# A nanobody against Eikenella ZapA

A phenylalanine sits on a helix of ZapA, the Eikenella cell division protein, with charged side chains for neighbours. That ring and its surroundings are our site, and our binder is a nanobody. Every structure and every effect on binding here comes from computation, not measurement.

The target sequence: MDSIDIFIDSYLDISFRAMTREGITDDDCDNLINSLSVVKGEYQDKDCIPKKLVNVFIDMLLYLWHCLEQQENIYNNIEQANKLKYLVNQLQYIASSMTAS

The starting nanobody: EVQLLESGGGLVQAGDSLRLSCAASGRTDSILISGWFRQAPGKEREFVAAIGGHGGSSYYADSVKGRFTISRDNAKNTVYLQMNSLKPEDTAIYYCAAVTKFVYYYADDESSWGYWGQGTQVTVSS

Folding the sequences together gives this model.
Amino acid sequence: MDSIDIFIDSYLDISFRAMTREGITDDDCDNLINSLSVVKGEYQDKDCIPKKLVNVFIDMLLYLWHCLEQQENIYNNIEQANKLKYLVNQLQYIASSMTAS
Amino acid sequence: EVQLLESGGGLVQAGDSLRLSCAASGRTDSILISGWFRQAPGKEREFVAAIGGHGGSSYYADSVKGRFTISRDNAKNTVYLQMNSLKPEDTAIYYCAAVTKFVYYYADDESSWGYWGQGTQVTVSS
Repeated sequence: MDSIDIFIDSYLDISFRAMTREGITDDDCDNLINSLSVVKGEYQDKDCIPKKLVNVFIDMLLYLWHCLEQQENIYNNIEQANKLKYLVNQLQYIASSMTAS
Repeated sequence: EVQLLESGGGLVQAGDSLRLSCAASGRTDSILISGWFRQAPGKEREFVAAIGGHGGSSYYADSVKGRFTISRDNAKNTVYLQMNSLKPEDTAIYYCAAVTKFVYYYADDESSWGYWGQGTQVTVSS
């Protein structure tokens, strides 16, 4: 499995759990953040990014922000909401640094 | 694009077990989440269980936790619902459903589920 496939698999599983009452763990956040950092390392010297990664980036931050709102406003789980806020901020930083000139 | 076909429903007695199947066809690689809903006579359709398309994480409504197990066989593009210790209140039409896009997903909101099967009847007699 290449690094993008590892990242996408982690994102899809964590995204599913983020919308449930069980939520996500600190290890989930660390693993997802680290998997994207590996992808960044592979692509930092390239002028292109594969379409499958772009497809994830289009929806990722919006979806995780919806999960944050559900944890905070529906489930009243402030700890999960803060964890998702941290995750969104870290993923946004890495994705922005990969896609900026 | 995605077609879902349930099977395995029937008439059983309280305490029995039953396994439902949901065969997916078409663009099955686009399925992100598979799940089951049910509708009892005179009631609204309710969430039963869901399974992620990749990591295999599962989630259950409180009313079925510990009795029902959702699972997936990727080689057959089939999702299963194993129903143990069945009760008369489990009587319902069971619907398979799938999500192919995360944009506005809320776990209990049936409108977030884009694809549905035709349903299979489960009847549990006392």

Numbering runs sequentially along each chain, without an antibody scheme. The ring is the target's Phe16, and the nanobody initially meets it with Ile33 from CDR1 and Ala50, Ser57 and Tyr59 from CDR2. CDR3 reaches toward the target's Met19, Tyr63, His66 and Gln70. Each round mutates the best design so far, which we call the template.

## Round 1

We begin with I33E in CDR1, where the isoleucine rests against the target's Phe16. Predicted affinity falls sharply, and the template stays. No reliable pose emerges, so we can only suspect that a carboxylate is costly here in this version of the interface.

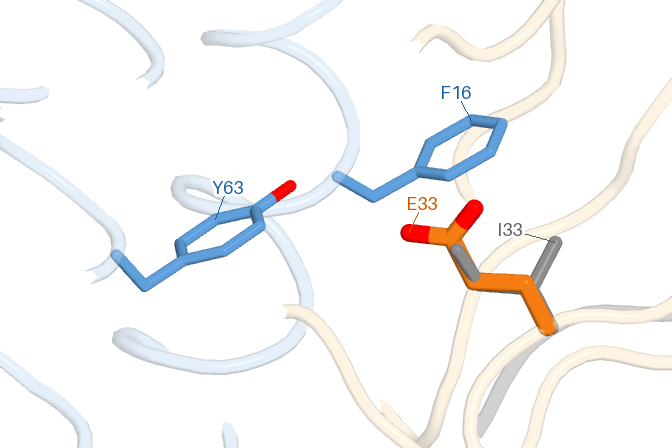
I33E near the target's Phe16 and Tyr63, with the old side chain gray, the new one orange and target residues blue. Only one of the repeated predictions is pictured each time, with dashes for its possible hydrogen bonds; the text follows the consensus of the predictions, so the two can differ.

## Round 2

Now I33E is paired with S58T, at a CDR2 serine that grazes the target's Phe16 and Glu22. Predicted affinity is again far lower, and the pose is uncertain. The threonine offers no evident rescue.

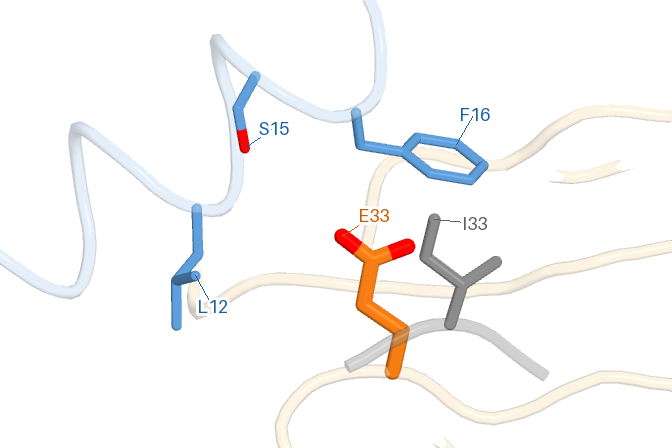
I33E with the target's Leu12, Ser15 and Phe16.

## Round 3

Next come S57D and Y106R. Ser57 hydrogen-bonds to the target's Asp13 and Arg17, while Tyr106 in CDR3 contacts Met19 and Gln70 and hydrogen-bonds to His66. The pair is predicted to weaken binding and is dropped. There is no trustworthy pose, but an aspartate might be repelled by Asp13.

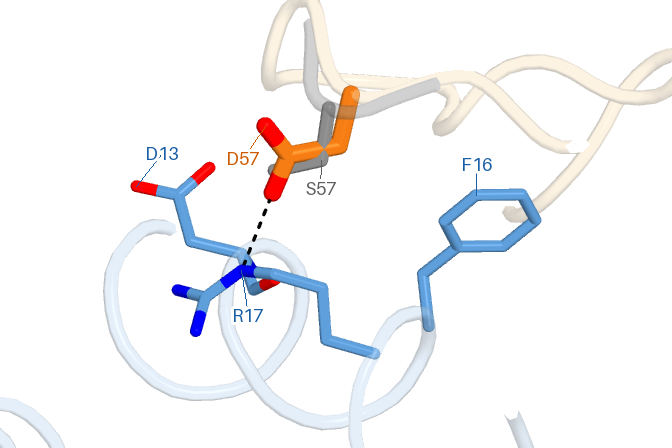
S57D with the target's Asp13, Phe16 and Arg17.

## Round 4

I33Y enlarges the side chain against the target's Phe16, and I51V trims a CDR2 residue that only brushes it. The modelled interaction gets weaker, so we keep the template. With the pose unresolved, crowding by the tyrosine is just a guess.

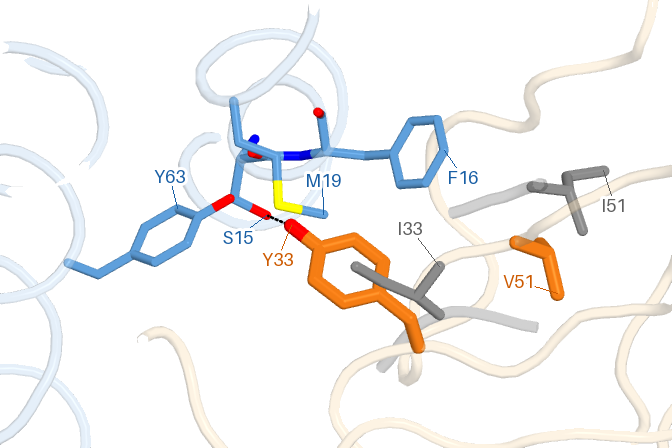
I33Y and I51V with the target's Ser15, Phe16, Met19 and Tyr63.

## Round 5

V103P changes a CDR3 valine that makes only glancing contact with the target's Asp59 and His66. Predicted affinity rises greatly, and this becomes the template.

The proline and Ile33 both now lie against the target's Met19. The binder's Tyr59 gains a hydrogen bond to the Arg21 backbone, and its Tyr104 takes over from Tyr105 against Tyr63, although Tyr106 loses its bond to His66. Proline restricts the backbone, so it may hold CDR3 in a shape that suits this surface.

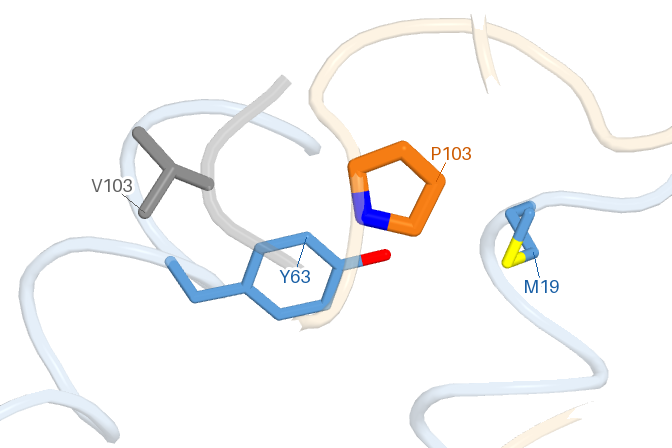
V103P with the target's Met19 and Tyr63, the old binder overlaid on the new pose.

## Round 6

We try Y104H and Y106F in CDR3. Tyr104 contacts the target's Tyr63 and His66, with a backbone hydrogen bond to Gln70. Tyr106 now spans Met19, Thr20, Arg21 and Tyr75 and hydrogen-bonds to Gln71.

Together they are predicted to destabilize the complex severely, and neither is kept. The pose shifts: His104 bonds to the target's Asp59, and Phe106 retains only Met19. Losing the hydroxyl at 106 may matter, but we cannot separate the mutations.

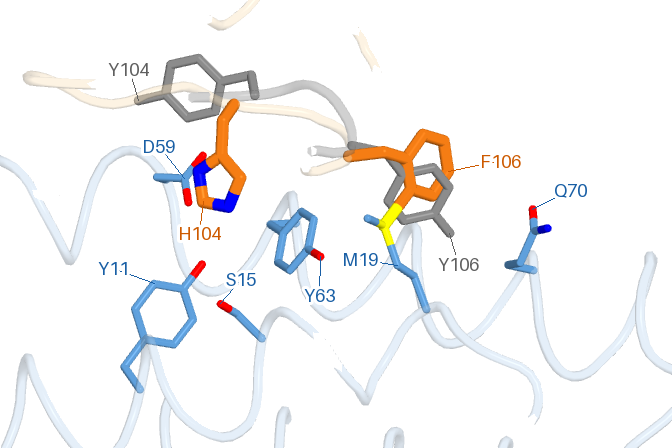
Y104H and Y106F with the target's Tyr11, Ser15, Met19, Asp59, Tyr63 and Gln70, the old binder overlaid on the new pose.

## Round 7

A50G removes a CDR2 methyl group from against the target's Phe16, and D108E lengthens a CDR3 aspartate that forms a salt bridge with Arg21. Predicted affinity is lower, and the template stands. In a shifted pose, Gly50 hardly reaches the ring and Glu108 has no lasting partner. Keeping the charge is apparently not enough to secure the bridge here.

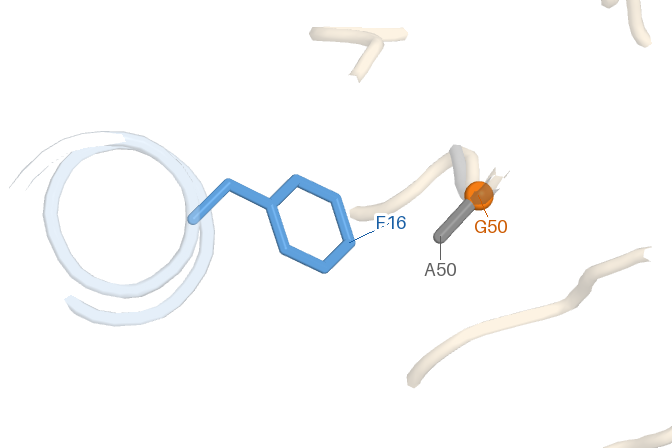
A50G with the target's Phe16, the old binder overlaid on the new pose.

## Round 8

I51W adds bulk at the fringe of the target's Phe16, while Y106T removes the ring spanning Met19 to Arg21. The modelled interaction weakens, and we discard both. The binder shifts, Trp51 still only skims Phe16, and Thr106 makes no steady contact, probably being too short.

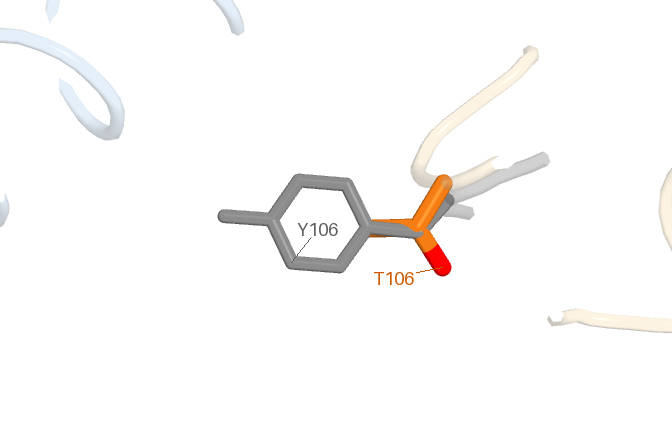
Y106T, with the old binder overlaid on the new pose and no target residue near enough to draw.

## Round 9

L32Y alters a CDR1 leucine now just grazing the target's Leu12. Y59W replaces the tyrosine that lies along Phe16, Thr20 and Glu22 and bonds to the Arg21 backbone.

Predicted affinity is essentially unchanged, so the template remains. Tyr32 hydrogen-bonds to the target's Asp59, and Trp59 covers the same stretch without the backbone bond. The binder's Phe102 trades Leu12 and Ser15 for Asp59 and Leu62. Gains and losses seem to cancel.

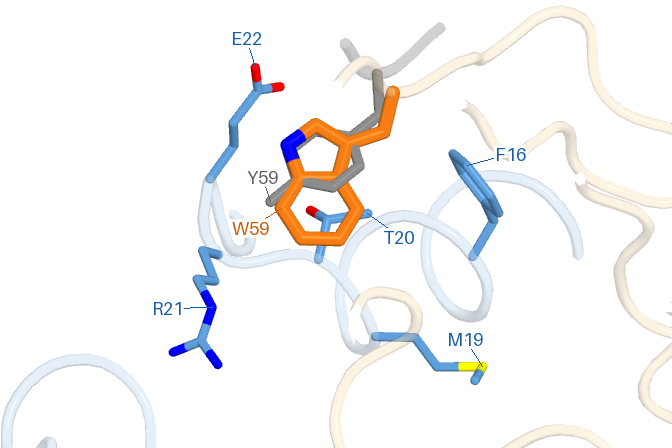
Y59W with the target's Phe16, Met19, Thr20, Arg21 and Glu22.

## Round 10

Y59H puts a smaller ring along the target's Phe16, Thr20 and Glu22, and Y105D charges a CDR3 position that lightly touches Met19 and Gln70. Predicted affinity falls, and we leave both behind.

His59 hydrogen-bonds to the target's Glu22, but the framework's Lys65 loses its salt bridge to that glutamate, and Ser57 loses its bond to Asp13. Asp105 finds no real partner. The new bond may not repay what is lost.

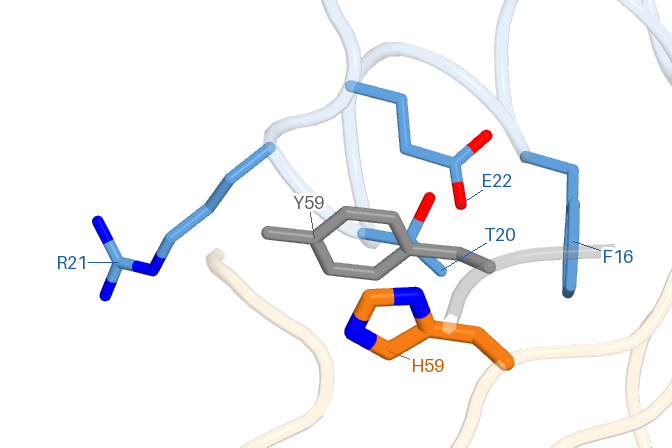
Y59H with the target's Phe16, Thr20, Arg21 and Glu22.

## Round 11

L32I reshapes the side chain at the edge of the target's Leu12, and Y104T removes the ring against Tyr63 and His66. The modelled interaction holds about level, and the template is retained. Ile32 has no steady contact, while Thr104 nestles against His66, Cys67 and Gln70. Position 104 therefore seems able to manage without a ring.

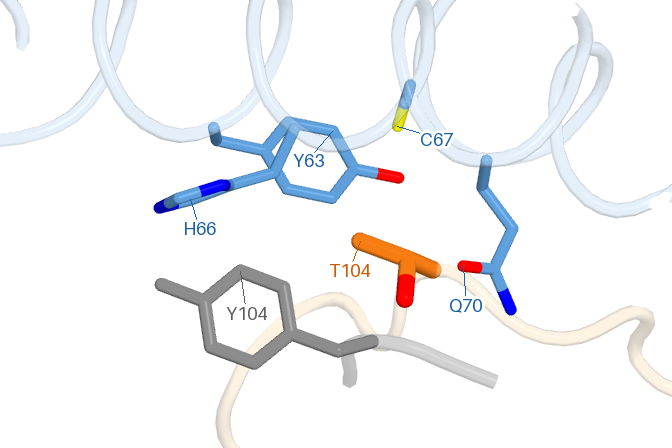
Y104T with the target's Tyr63, His66, Cys67 and Gln70.

## Round 12

S57N enlarges the serine bonded to the target's Asp13 and Arg17, and Y104F takes the hydroxyl off the ring beside Tyr63 and His66. Predicted affinity is much lower, and the pair is rejected.

The nanobody docks differently, with Asn57 bonded only to Asp13 and Phe104 moved over to Phe16. Since threonine is tolerated at 104, suspicion leans toward the asparagine, though nothing isolates it.

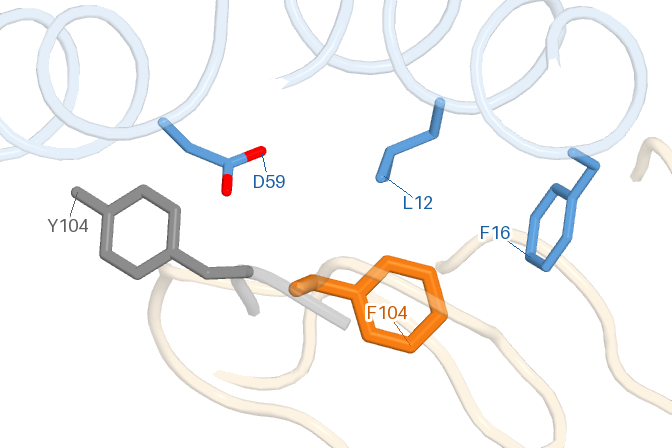
Y104F with the target's Leu12, Phe16 and Asp59, the old binder overlaid on the new pose.

## Round 13

D108Y, on its own, replaces the aspartate paired with the target's Arg21. It is predicted to weaken binding greatly and is not kept. In a different pose, Tyr108 merely brushes Phe16 and Thr20. The salt bridge probably helps fix the nanobody's orientation.

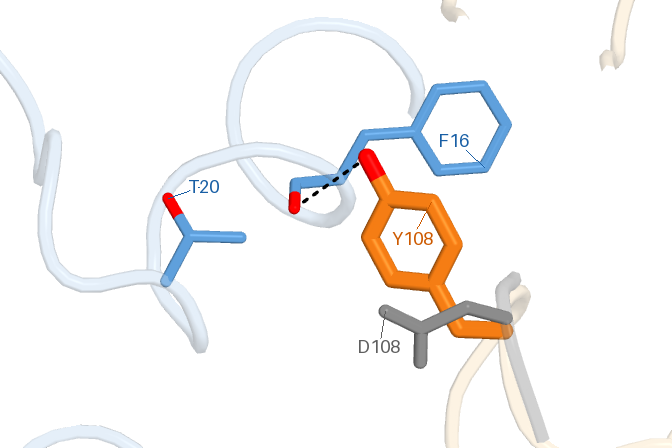
D108Y with the target's Phe16 and Thr20, the old binder overlaid on the new pose.

## Round 14

Here D108Y is joined by Y106W, changing both CDR3 residues that rest on the target's Arg21. The modelled interaction gets far weaker, and the template stays. The pose shifts and neither new ring holds a contact, so extra aromatic surface does not appear to replace the charge pair.

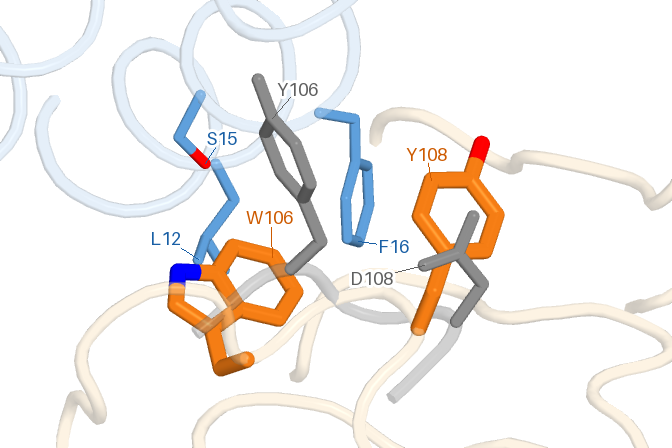
Y106W and D108Y with the target's Leu12, Ser15 and Phe16, the old binder overlaid on the new pose.

## Round 15

We apply I33E and S58T to the template carrying Pro103. Ile33 touches the target's Phe16 and Met19, and Ser58 skims Phe16. Predicted affinity is higher, and both mutations go forward.

Glu33 keeps the Phe16 contact, and Thr58 stays peripheral. The binder's Phe102 gains Leu62 and His66, and Pro103 gains Tyr63, while His54 lets go of Asp9. This same pair is strongly unfavorable in Round 2, where only the proline is missing. Perhaps the reshaped CDR3 changes what position 33 can accommodate.

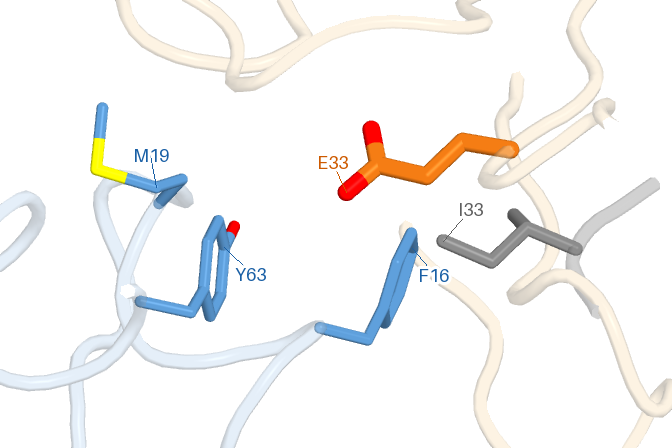
I33E with the target's Phe16, Met19 and Tyr63.

## Round 16

Y105N and Y106L remove adjacent CDR3 rings. Tyr105 now lies against the target's Ile74 and Tyr75, and Tyr106 covers Met19 to Arg21 and hydrogen-bonds to Gln71 and, through its backbone, Tyr75.

Predicted affinity drops steeply, and we keep the template. Asn105 makes only faint contact. Leu106 still touches Met19 and Tyr75, but loses Thr20, Arg21 and the hydrogen bonds, a plausible part of the cost.

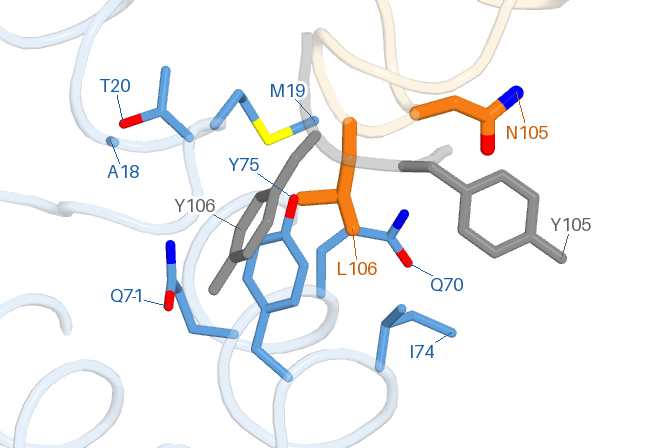
Y105N and Y106L with the target's Ala18, Met19, Thr20, Gln70, Gln71, Ile74 and Tyr75.

## Round 17

Y105F removes just the hydroxyl from the ring against the target's Ile74 and Tyr75. Predicted affinity hardly moves, and the tyrosine stays. Phe105 sits more loosely, while the binder's His54 regains Asp9. This hydroxyl appears dispensable.

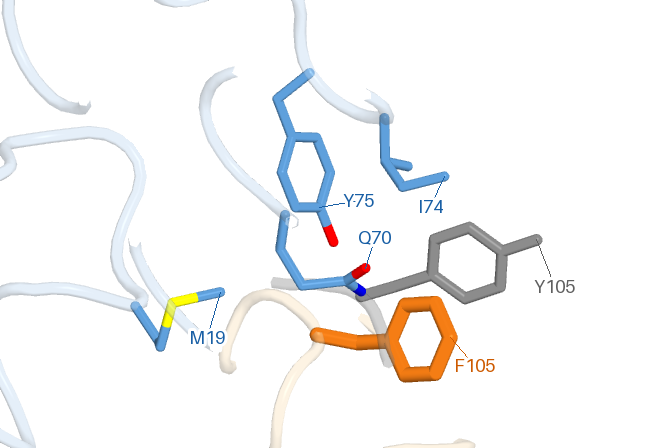
Y105F with the target's Met19, Gln70, Ile74 and Tyr75.

## Round 18

E33R reverses the charge against the target's Phe16, and I51V shortens a side chain at that ring's margin. The pair is predicted to stabilize the complex and becomes the template.

Arg33 lies against Phe16, and Val51 remains marginal. The binder's Ser57 regains its bond to Arg17, its Tyr59 reaches Arg21, and Phe102 trades Leu62 and His66 for Tyr11. A cation can interact favorably with an aromatic ring, but neither mutation is tested alone, so the credit stays shared.

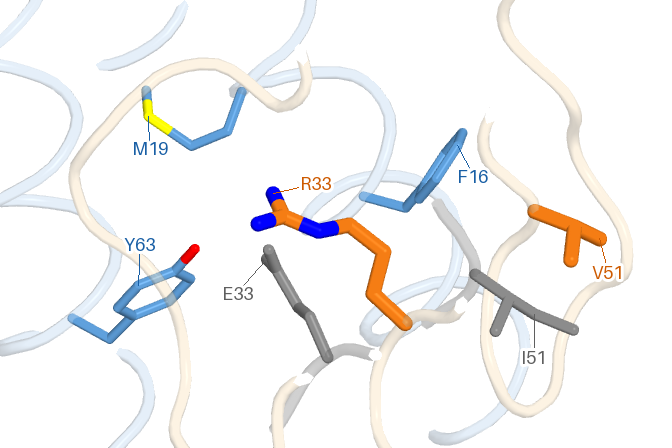
E33R and I51V with the target's Phe16, Met19 and Tyr63.

## What this target wants

The best design carries I33R, I51V, S58T and V103P. Its predicted affinity is far higher than at the start, and its interface is modelled with confidence.

The final nanobody: EVQLLESGGGLVQAGDSLRLSCAASGRTDSILRSGWFRQAPGKEREFVAAVGGHGGSTYYADSVKGRFTISRDNAKNTVYLQMNSLKPEDTAIYYCAAVTKFPYYYADDESSWGYWGQGTQVTVSS

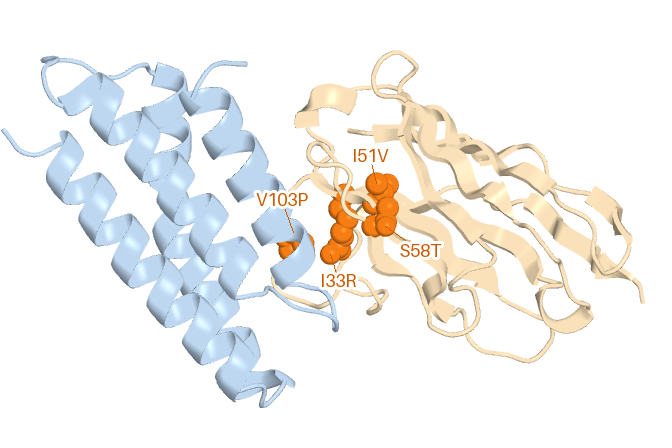
The final complex, with the target pale blue, the binder pale orange and side chains that differ from the start as orange spheres.

The predictions favor surrounding the target's Phe16 with the binder's Arg33, Ala50, Ser57 and Tyr59. Serine at 57 bridges Asp13 and Arg17, and a large aromatic suits 59. Position 33 accepts either charge in designs with proline at 103, which is the clearest single gain.

In CDR3, they favor tyrosine at 106, spanning the target's Met19 to Arg21 and bonding to Gln71, and aspartate at 108, paired with Arg21. The binder's Phe102 and Tyr104 cover Tyr63, and its His54 and Lys65 bond to Asp9 and Glu22. Positions 32, 104 and 105 allow some variation.

Above all, the predictions argue against replacing the binder's Asp108, Tyr106 or Ser57, although the last two are only ever changed alongside another mutation.